Shaping a nanobody against holo-[acyl-carrier-protein] synthase

This site on holo-[acyl-carrier-protein] synthase, from Deltaproteobacteria bacterium ADurb.BinA179, poses a mixed chemical problem. Hydrophobic side chains lie among arginines, lysines and acids, beside a glycine-rich loop with exposed backbone. A binder has to cover the greasy parts while satisfying the polar groups around them.

Target: MIIGVGIDIVDAGRISALLNKHGERFQQRVFTREEILYCRRMRDPSLHFSARFAAKEAAAKALGTGFSKGIRFIDIEVSHTGGTPKILFHNRARRIADDLGVSTAHVSISHEHLMAVAIVILEKIP

Starting nanobody: QVQLVESGGGLVQAEGSLRLSCLVSGDVFFYGYLGWYRQAPGKQREFVARIYFSGSADYADSVRGRFTISKDNSKKTLYLQMGSLQPEDTAVYYCRLTLDGPYWGQGTQVTVSS

Predicted starting complex, target first:
């Protein structure tokens, strides 16, 4: 049963500007250590940061909370193992996801030079 | 240090309009998650509106269609345009920025007379 859906689109140029102007401080306040390590290995890191930013916002929309109720950006992590992105909820975000009965969080990401888009689907499996 | 300063509150008659402003110190304005909350006397603080980095916005059901959240990046200011105000909209309105934790303003009083 689908219990939440969120979609978000992010201008990659805006993320690139933040990375250039604020560098490490922007990264550490928004992204987990694992996300930063993954994105920095990529040929175009700003595109991968943009995709994660979109996915975090999409997940926050899917939860119905946004980044309220104690949820921070780093509490929603995009993991990339096995070639498929996955959403990990931490701390307060995990508690809220558990209270909603979320058993699986699906994420799909697409990006083009200027834009990144993410969709998150929260599913309850009996 | 992140500081948020609300302004634009006041006394207004029912069906009137107000625009609230929230000035945010520093460049966290550009990537922080921004929203408006309110607290009526004797009630818990409640969500009013939020705006995502993408520009998309969410509203509480009680204000949808009447209130509009927006940003002015050049002034590092978050706005709440409030229309069709009703007495139940009377509250202290707070600006909030979320990033590595929540940051709150001091609040601005909105009073809607019948």

Numbering runs sequentially along each chain, without an antibody scheme. Every structure and outcome here is a computed prediction, and none is a laboratory measurement. Each variant is built on the incumbent, the best design so far, and compared with it.

Leu99Tyr, in CDR3, seems to hurt predicted binding badly. The leucine rests against target Arg29, whereas the tyrosine variant has no reliable docking. The ring may be too bulky for this spot.

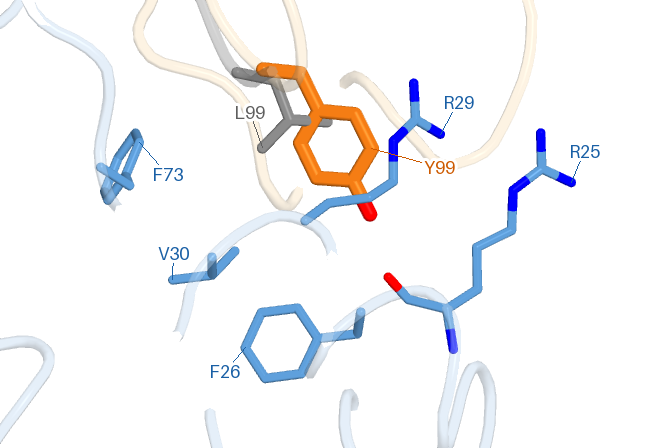
Leu99Tyr laid onto the earlier pose near target Arg29, Val30 and Phe73, with the old side chain gray, the new one orange and target residues blue. Throughout, dashed lines are the polar contacts of just the one model drawn; some don't hold up in repeat predictions, and the text doesn't count them.

When the binder is modified by Asp27Gln, its predicted affinity falls sharply. This CDR1 aspartate forms a salt bridge with target Lys21 and touches His22. With neutral glutamine the binding mode is uncertain, suggesting that the charge matters.

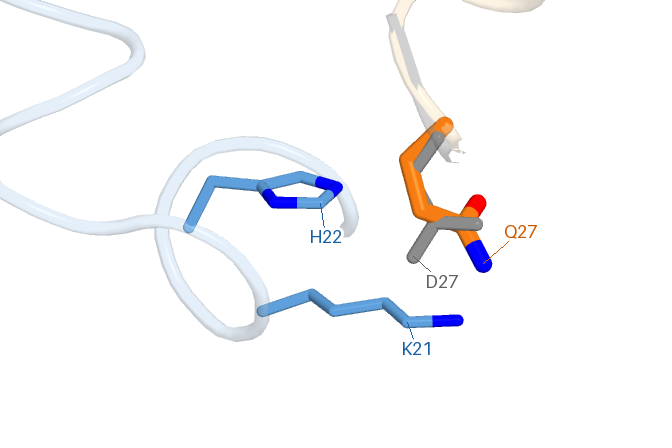
Asp27Gln beside target Lys21 and His22.

Against the incumbent, the variant combining Tyr31Leu and Arg50Leu is predicted to be a far weaker binder. Tyr31 covers target Leu18, His22 and Phe26, while Arg50 hydrogen-bonds to the backbone of target Thr65. No dependable complex emerges, and either edit could be responsible.

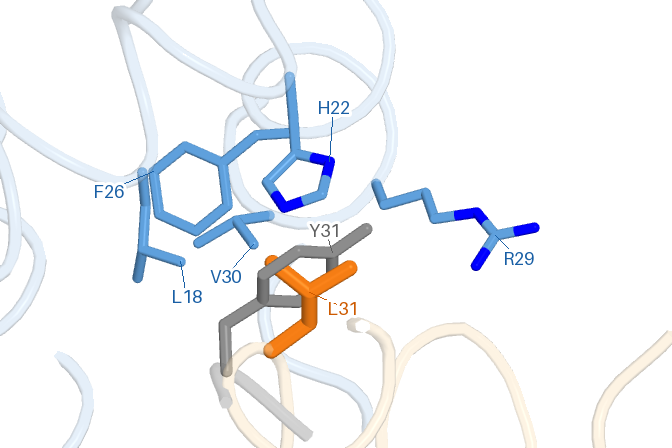
Tyr31Leu near target Leu18, His22 and Phe26.

With Arg96Met and Asp100Glu, the modelled interaction is weakened. Glu100 keeps the salt bridge to target Arg29, but Met96 loses the arginine's faint contact with the target's Phe67–Gly70 loop. Binder Asp27 also loses its salt bridge, and Thr98 its hydrogen bond to the backbone of target Phe67. The two edits cannot be separated.

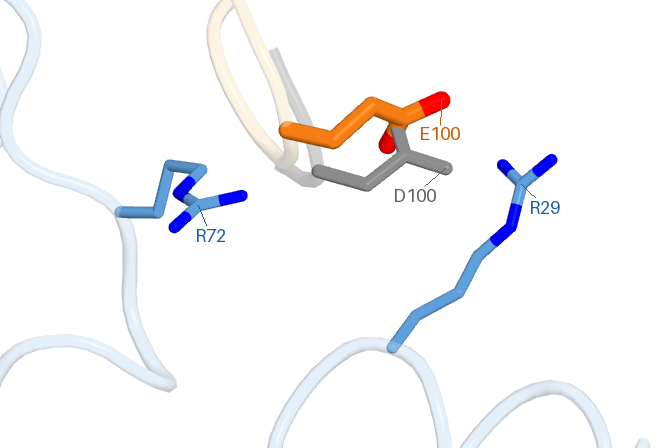
Asp100Glu with target Arg29 and Arg72.

Consider Val28Arg with Arg96Tyr: expected affinity is greatly lowered. Both original residues only graze the target, Val28 at Arg29 and Arg96 along the loop, yet the variant cannot be placed with confidence. Repulsion between the new arginine and target Arg29 is one untested possibility.

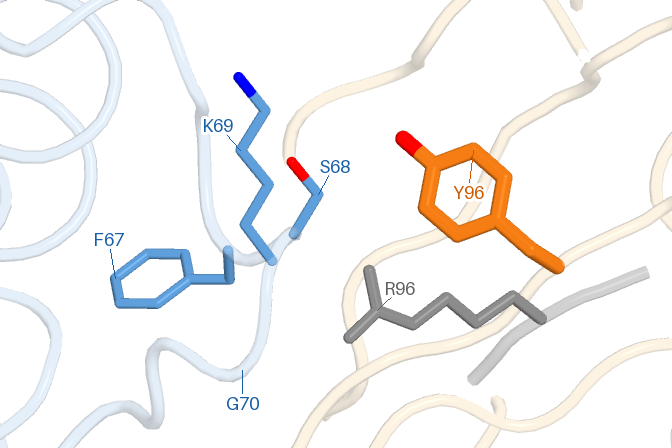
Arg96Tyr beside target Phe67, Ser68, Lys69 and Gly70.

With Arg96Asp, the binder likely ranks far below the incumbent. No convincing docking remains, and the arginine's glancing loop contacts do not explain so large an effect.

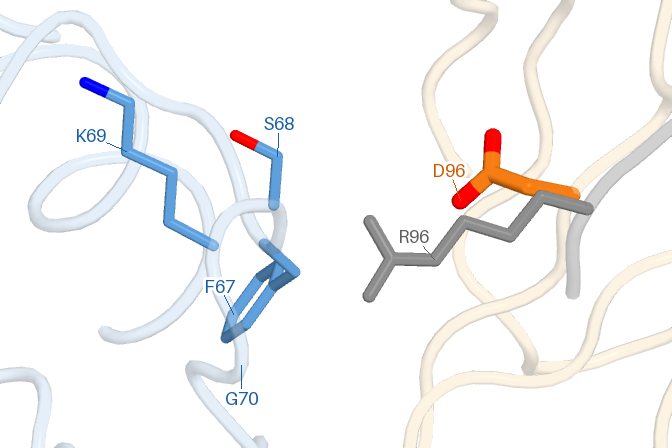
Arg96Asp near the target's Phe67–Gly70 loop.

Tyr103Trp appears very damaging to predicted binding. The tyrosine, at the end of CDR3, hydrogen-bonds to target Arg29. Tryptophan is larger and lacks the hydroxyl, and either difference might be why the variant finds no settled position.

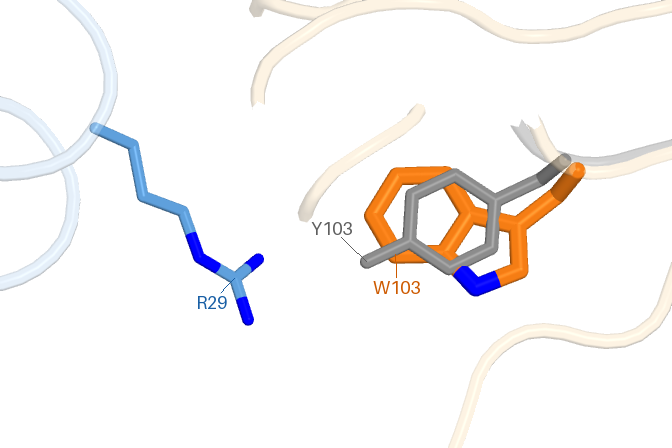
Tyr103Trp beside target Arg29.

After Tyr31His and Ser54Tyr together, computed affinity drops steeply. One edit puts a smaller, more polar ring against target Leu18 and Phe26, while the other replaces a serine that hydrogen-bonds to target Asp8. The complex becomes uncertain, and the cost cannot be assigned to either.

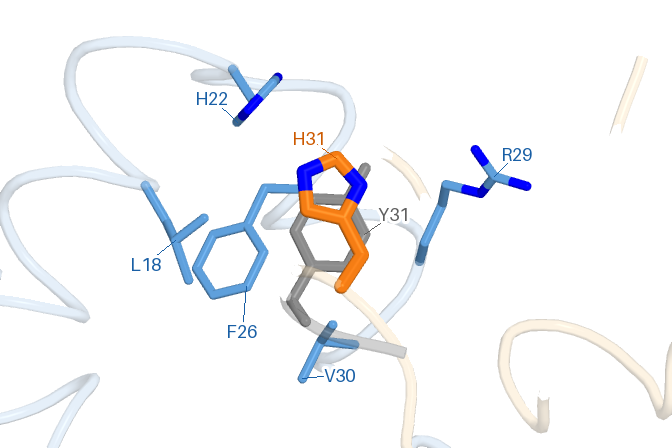
Tyr31His laid onto the earlier pose near target Leu18, His22 and Phe26.

The Tyr33Leu variant is predicted to be a stronger binder than the incumbent. The CDR1 tyrosine touches target Gly66, Phe67 and Phe73 and hydrogen-bonds to the Phe67 backbone. Leucine gives up that bond but keeps both phenylalanine contacts. Binder Leu99 gains a backbone-to-backbone hydrogen bond with target Phe73, although Thr98 loses its bond to Phe67. A slimmer side chain may let CDR3 settle differently. The edit is carried forward.

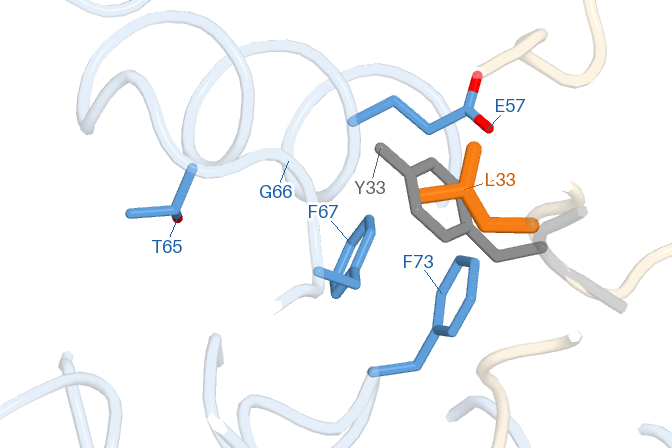
Tyr33Leu among target Gly66, Phe67 and Phe73.

In the Leu99Val variant, the predicted interaction is strengthened. Valine sheds the leucine's packing against target Phe73 but keeps the backbone bond to it and the contact with Arg29. Binder Val28 now leans on Arg29 too, and Thr98 recovers its bond to target Phe67, while Tyr103 loses its bond to Arg29. Given the tyrosine result, position 99 seems to favor a compact residue. This becomes the incumbent.

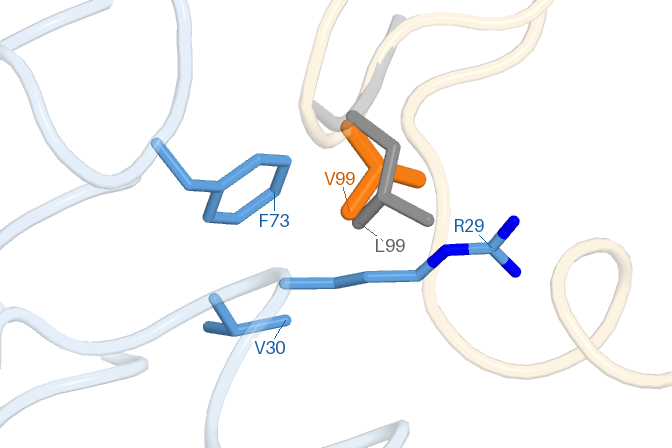
Leu99Val near target Arg29, Val30 and Phe73.

Take Phe53Leu with Arg96Asn: modelled affinity is lowered. The binder's Phe53, in CDR2, nestles among target Val10, Arg14, Ile15, Leu18 and the target's own Phe53. Leucine keeps the backbone hydrogen bonds to target Arg14 and Glu57 but no longer reaches Val10, Ile15 or Leu18. Asn96 meanwhile loses the contacts that Arg96 now makes with target Phe67 and Ser68. An underfilled pocket is a plausible cause, though neither edit is isolated.

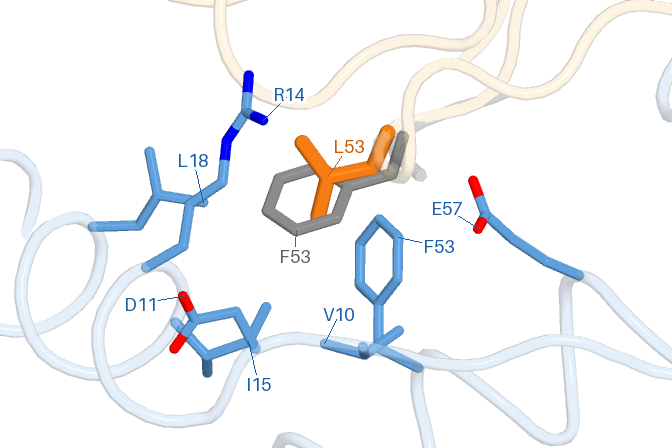
Phe53Leu among target Val10, Arg14, Ile15, Leu18 and Phe53.

With Tyr103Phe, the binder likely ranks below the incumbent. The tyrosine by now only brushes target Arg29, and phenylalanine makes no persistent contact. Binder Thr98 also loses its bond to target Phe67, so the hydroxyl may help indirectly, by positioning CDR3.

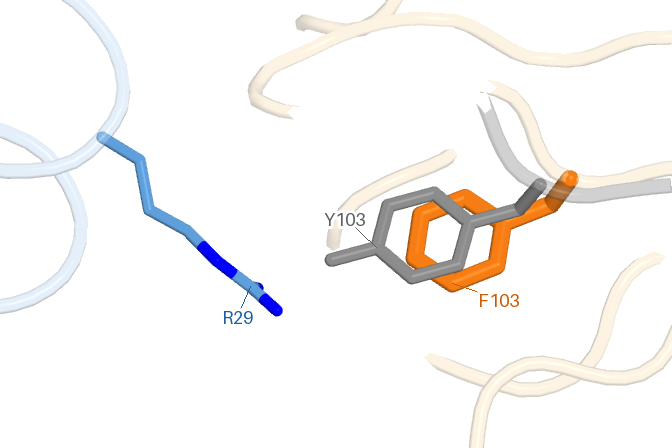
Tyr103Phe beside target Arg29.

Arg96Glu looks neutral for predicted binding, and the incumbent stays. Glutamate gives up the hydrogen bond to the target's Phe67 backbone and the contact with Ser68, and binder Thr98 loses its bond as well. Positive charge is thus apparently dispensable here. The contacts do not explain the contrast with aspartate, which was tried in the starting design.

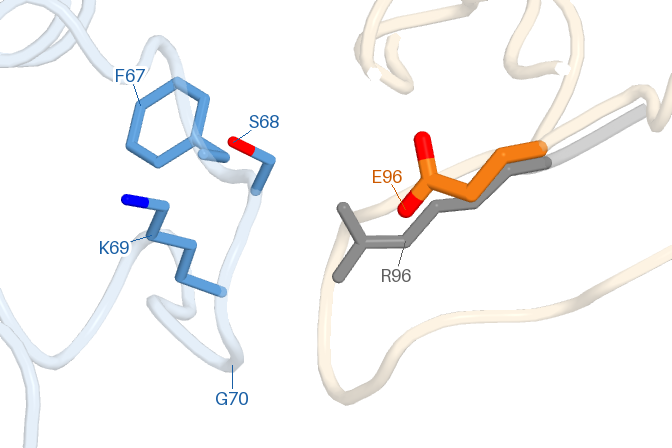
Arg96Glu near target Phe67, Ser68 and Lys69.

With Val99Leu and Tyr103His, expected affinity falls a long way. The restored leucine touches target Arg29 and Phe73 but lacks the backbone bond to Phe73, and histidine makes no lasting contact. Binder Val28, Tyr31 and Leu33 each lose some packing, though Asp27 regains its salt bridge to target Lys21. Reversing a favorable edit probably accounts for part of the drop.

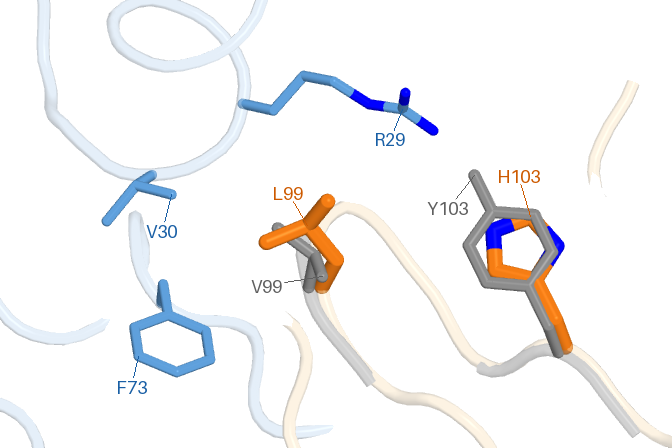
Val99Leu and Tyr103His with target Arg29, Val30 and Phe73.

The variant carrying Val28Ala and Leu33Met is predicted to bind more strongly than the incumbent. Methionine lies against target Gly66 and Phe67, as the incumbent's leucine does. Alanine largely withdraws from target Arg29, and binder Asp27 gains a salt bridge to that arginine. The smaller neighbor may make room for the ion pair, but the credit belongs to the two edits jointly, and both are kept.

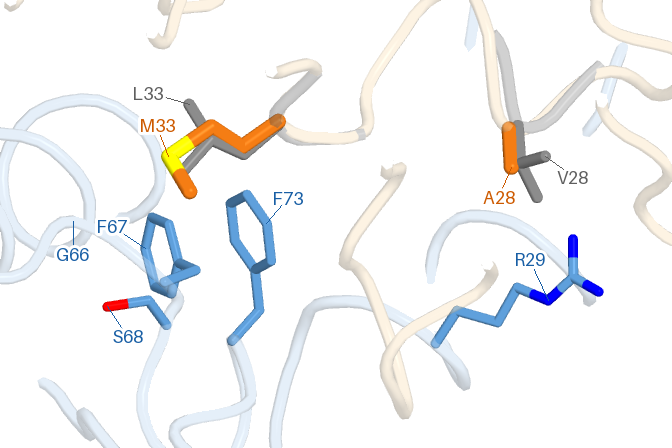
Leu33Met and Val28Ala near target Arg29, Gly66 and Phe67.

In the Tyr52Phe variant, the computed interaction is preserved. Either ring sits against target Glu57, Lys61 and Gly66, so the hydroxyl seems unnecessary. Phenylalanine also reaches target Phe67, and binder Ser54 gains a backbone hydrogen bond to Glu57, without net benefit. The incumbent stands.

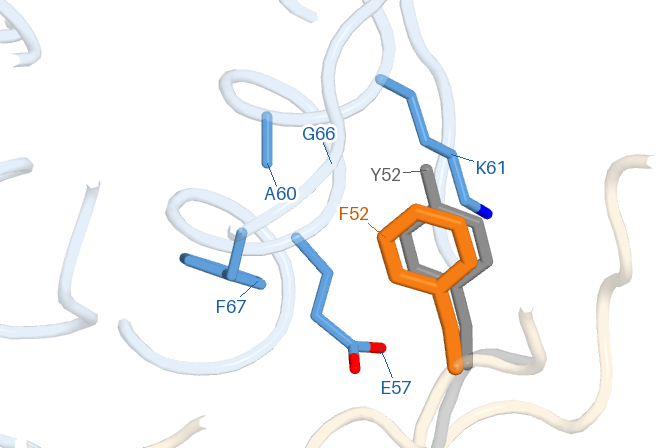
Tyr52Phe among target Glu57, Lys61, Gly66 and Phe67.

Consider Tyr31Ala: predicted affinity is drastically lowered. In the incumbent, this tyrosine spans target Leu18, Phe26, Arg29, Val30 and Phe53 and hydrogen-bonds to Arg29. A methyl group cannot cover that surface, which probably explains why no trustworthy docking remains.

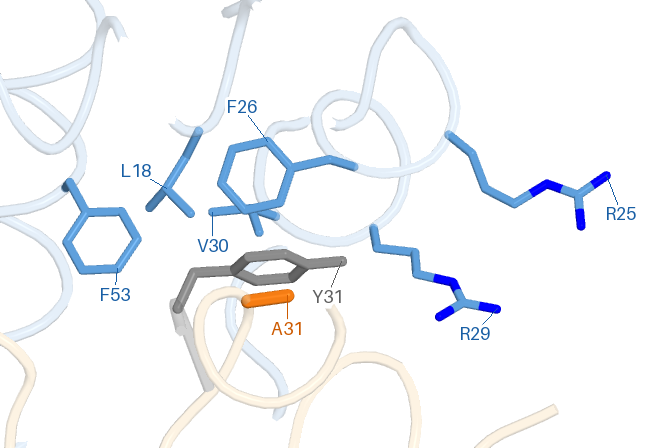
Tyr31Ala near target Leu18, Phe26, Arg29, Val30 and Phe53.

With Arg50Lys, the binder likely ranks below the incumbent. Lysine keeps the charge and the hydrogen bond to the target's Thr65 backbone, but loses the packing against Thr65 and Gly66. Arginine's broad, flat guanidinium group may lie better on this loop.

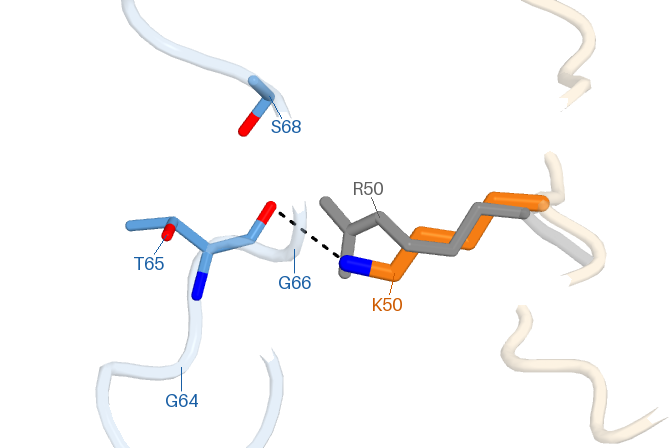
Arg50Lys beside target Gly64, Thr65 and Gly66.

The best design overall differs from the start by Val28Ala, Tyr33Met and Leu99Val. It has a confidently modelled interface and is predicted to be a far better binder than the starting nanobody.

Final nanobody: QVQLVESGGGLVQAEGSLRLSCLVSGDAFFYGMLGWYRQAPGKQREFVARIYFSGSADYADSVRGRFTISKDNSKKTLYLQMGSLQPEDTAVYYCRLTVDGPYWGQGTQVTVSS

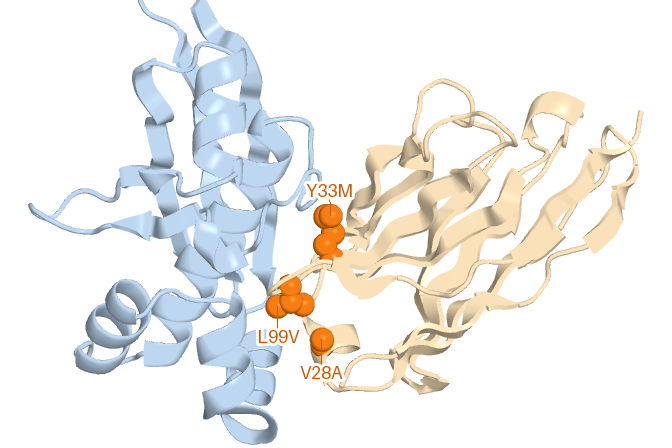
The final complex, with the target pale blue, the binder pale orange and the side chains that differ from the start as orange spheres.

The predictions favor large aromatic side chains on the target's hydrophobic helical surface: binder Tyr31 over target Leu18, Phe26 and Val30, and probably binder Phe53 beside target Val10 and Ile15. Position 52 accepts tyrosine or phenylalanine. Along the target's Thr65–Phe67 loop, they favor arginine at binder position 50, leucine or methionine at 33, and Thr98 bonding to the backbone, though that bond is not indispensable.

Target Arg29 is the polar hub, paired with binder Asp27 and Asp100 and flanked by compact residues, valine at 99 and, on joint evidence only, alanine at 28. Binder Ser54 and Ser56 add hydrogen bonds to target Asp8 and Lys61. The models argue against shrinking Tyr31, neutralizing Asp27, enlarging position 99 or replacing Tyr103. No variant altering Arg96 improves on its incumbent, and only glutamate holds level there.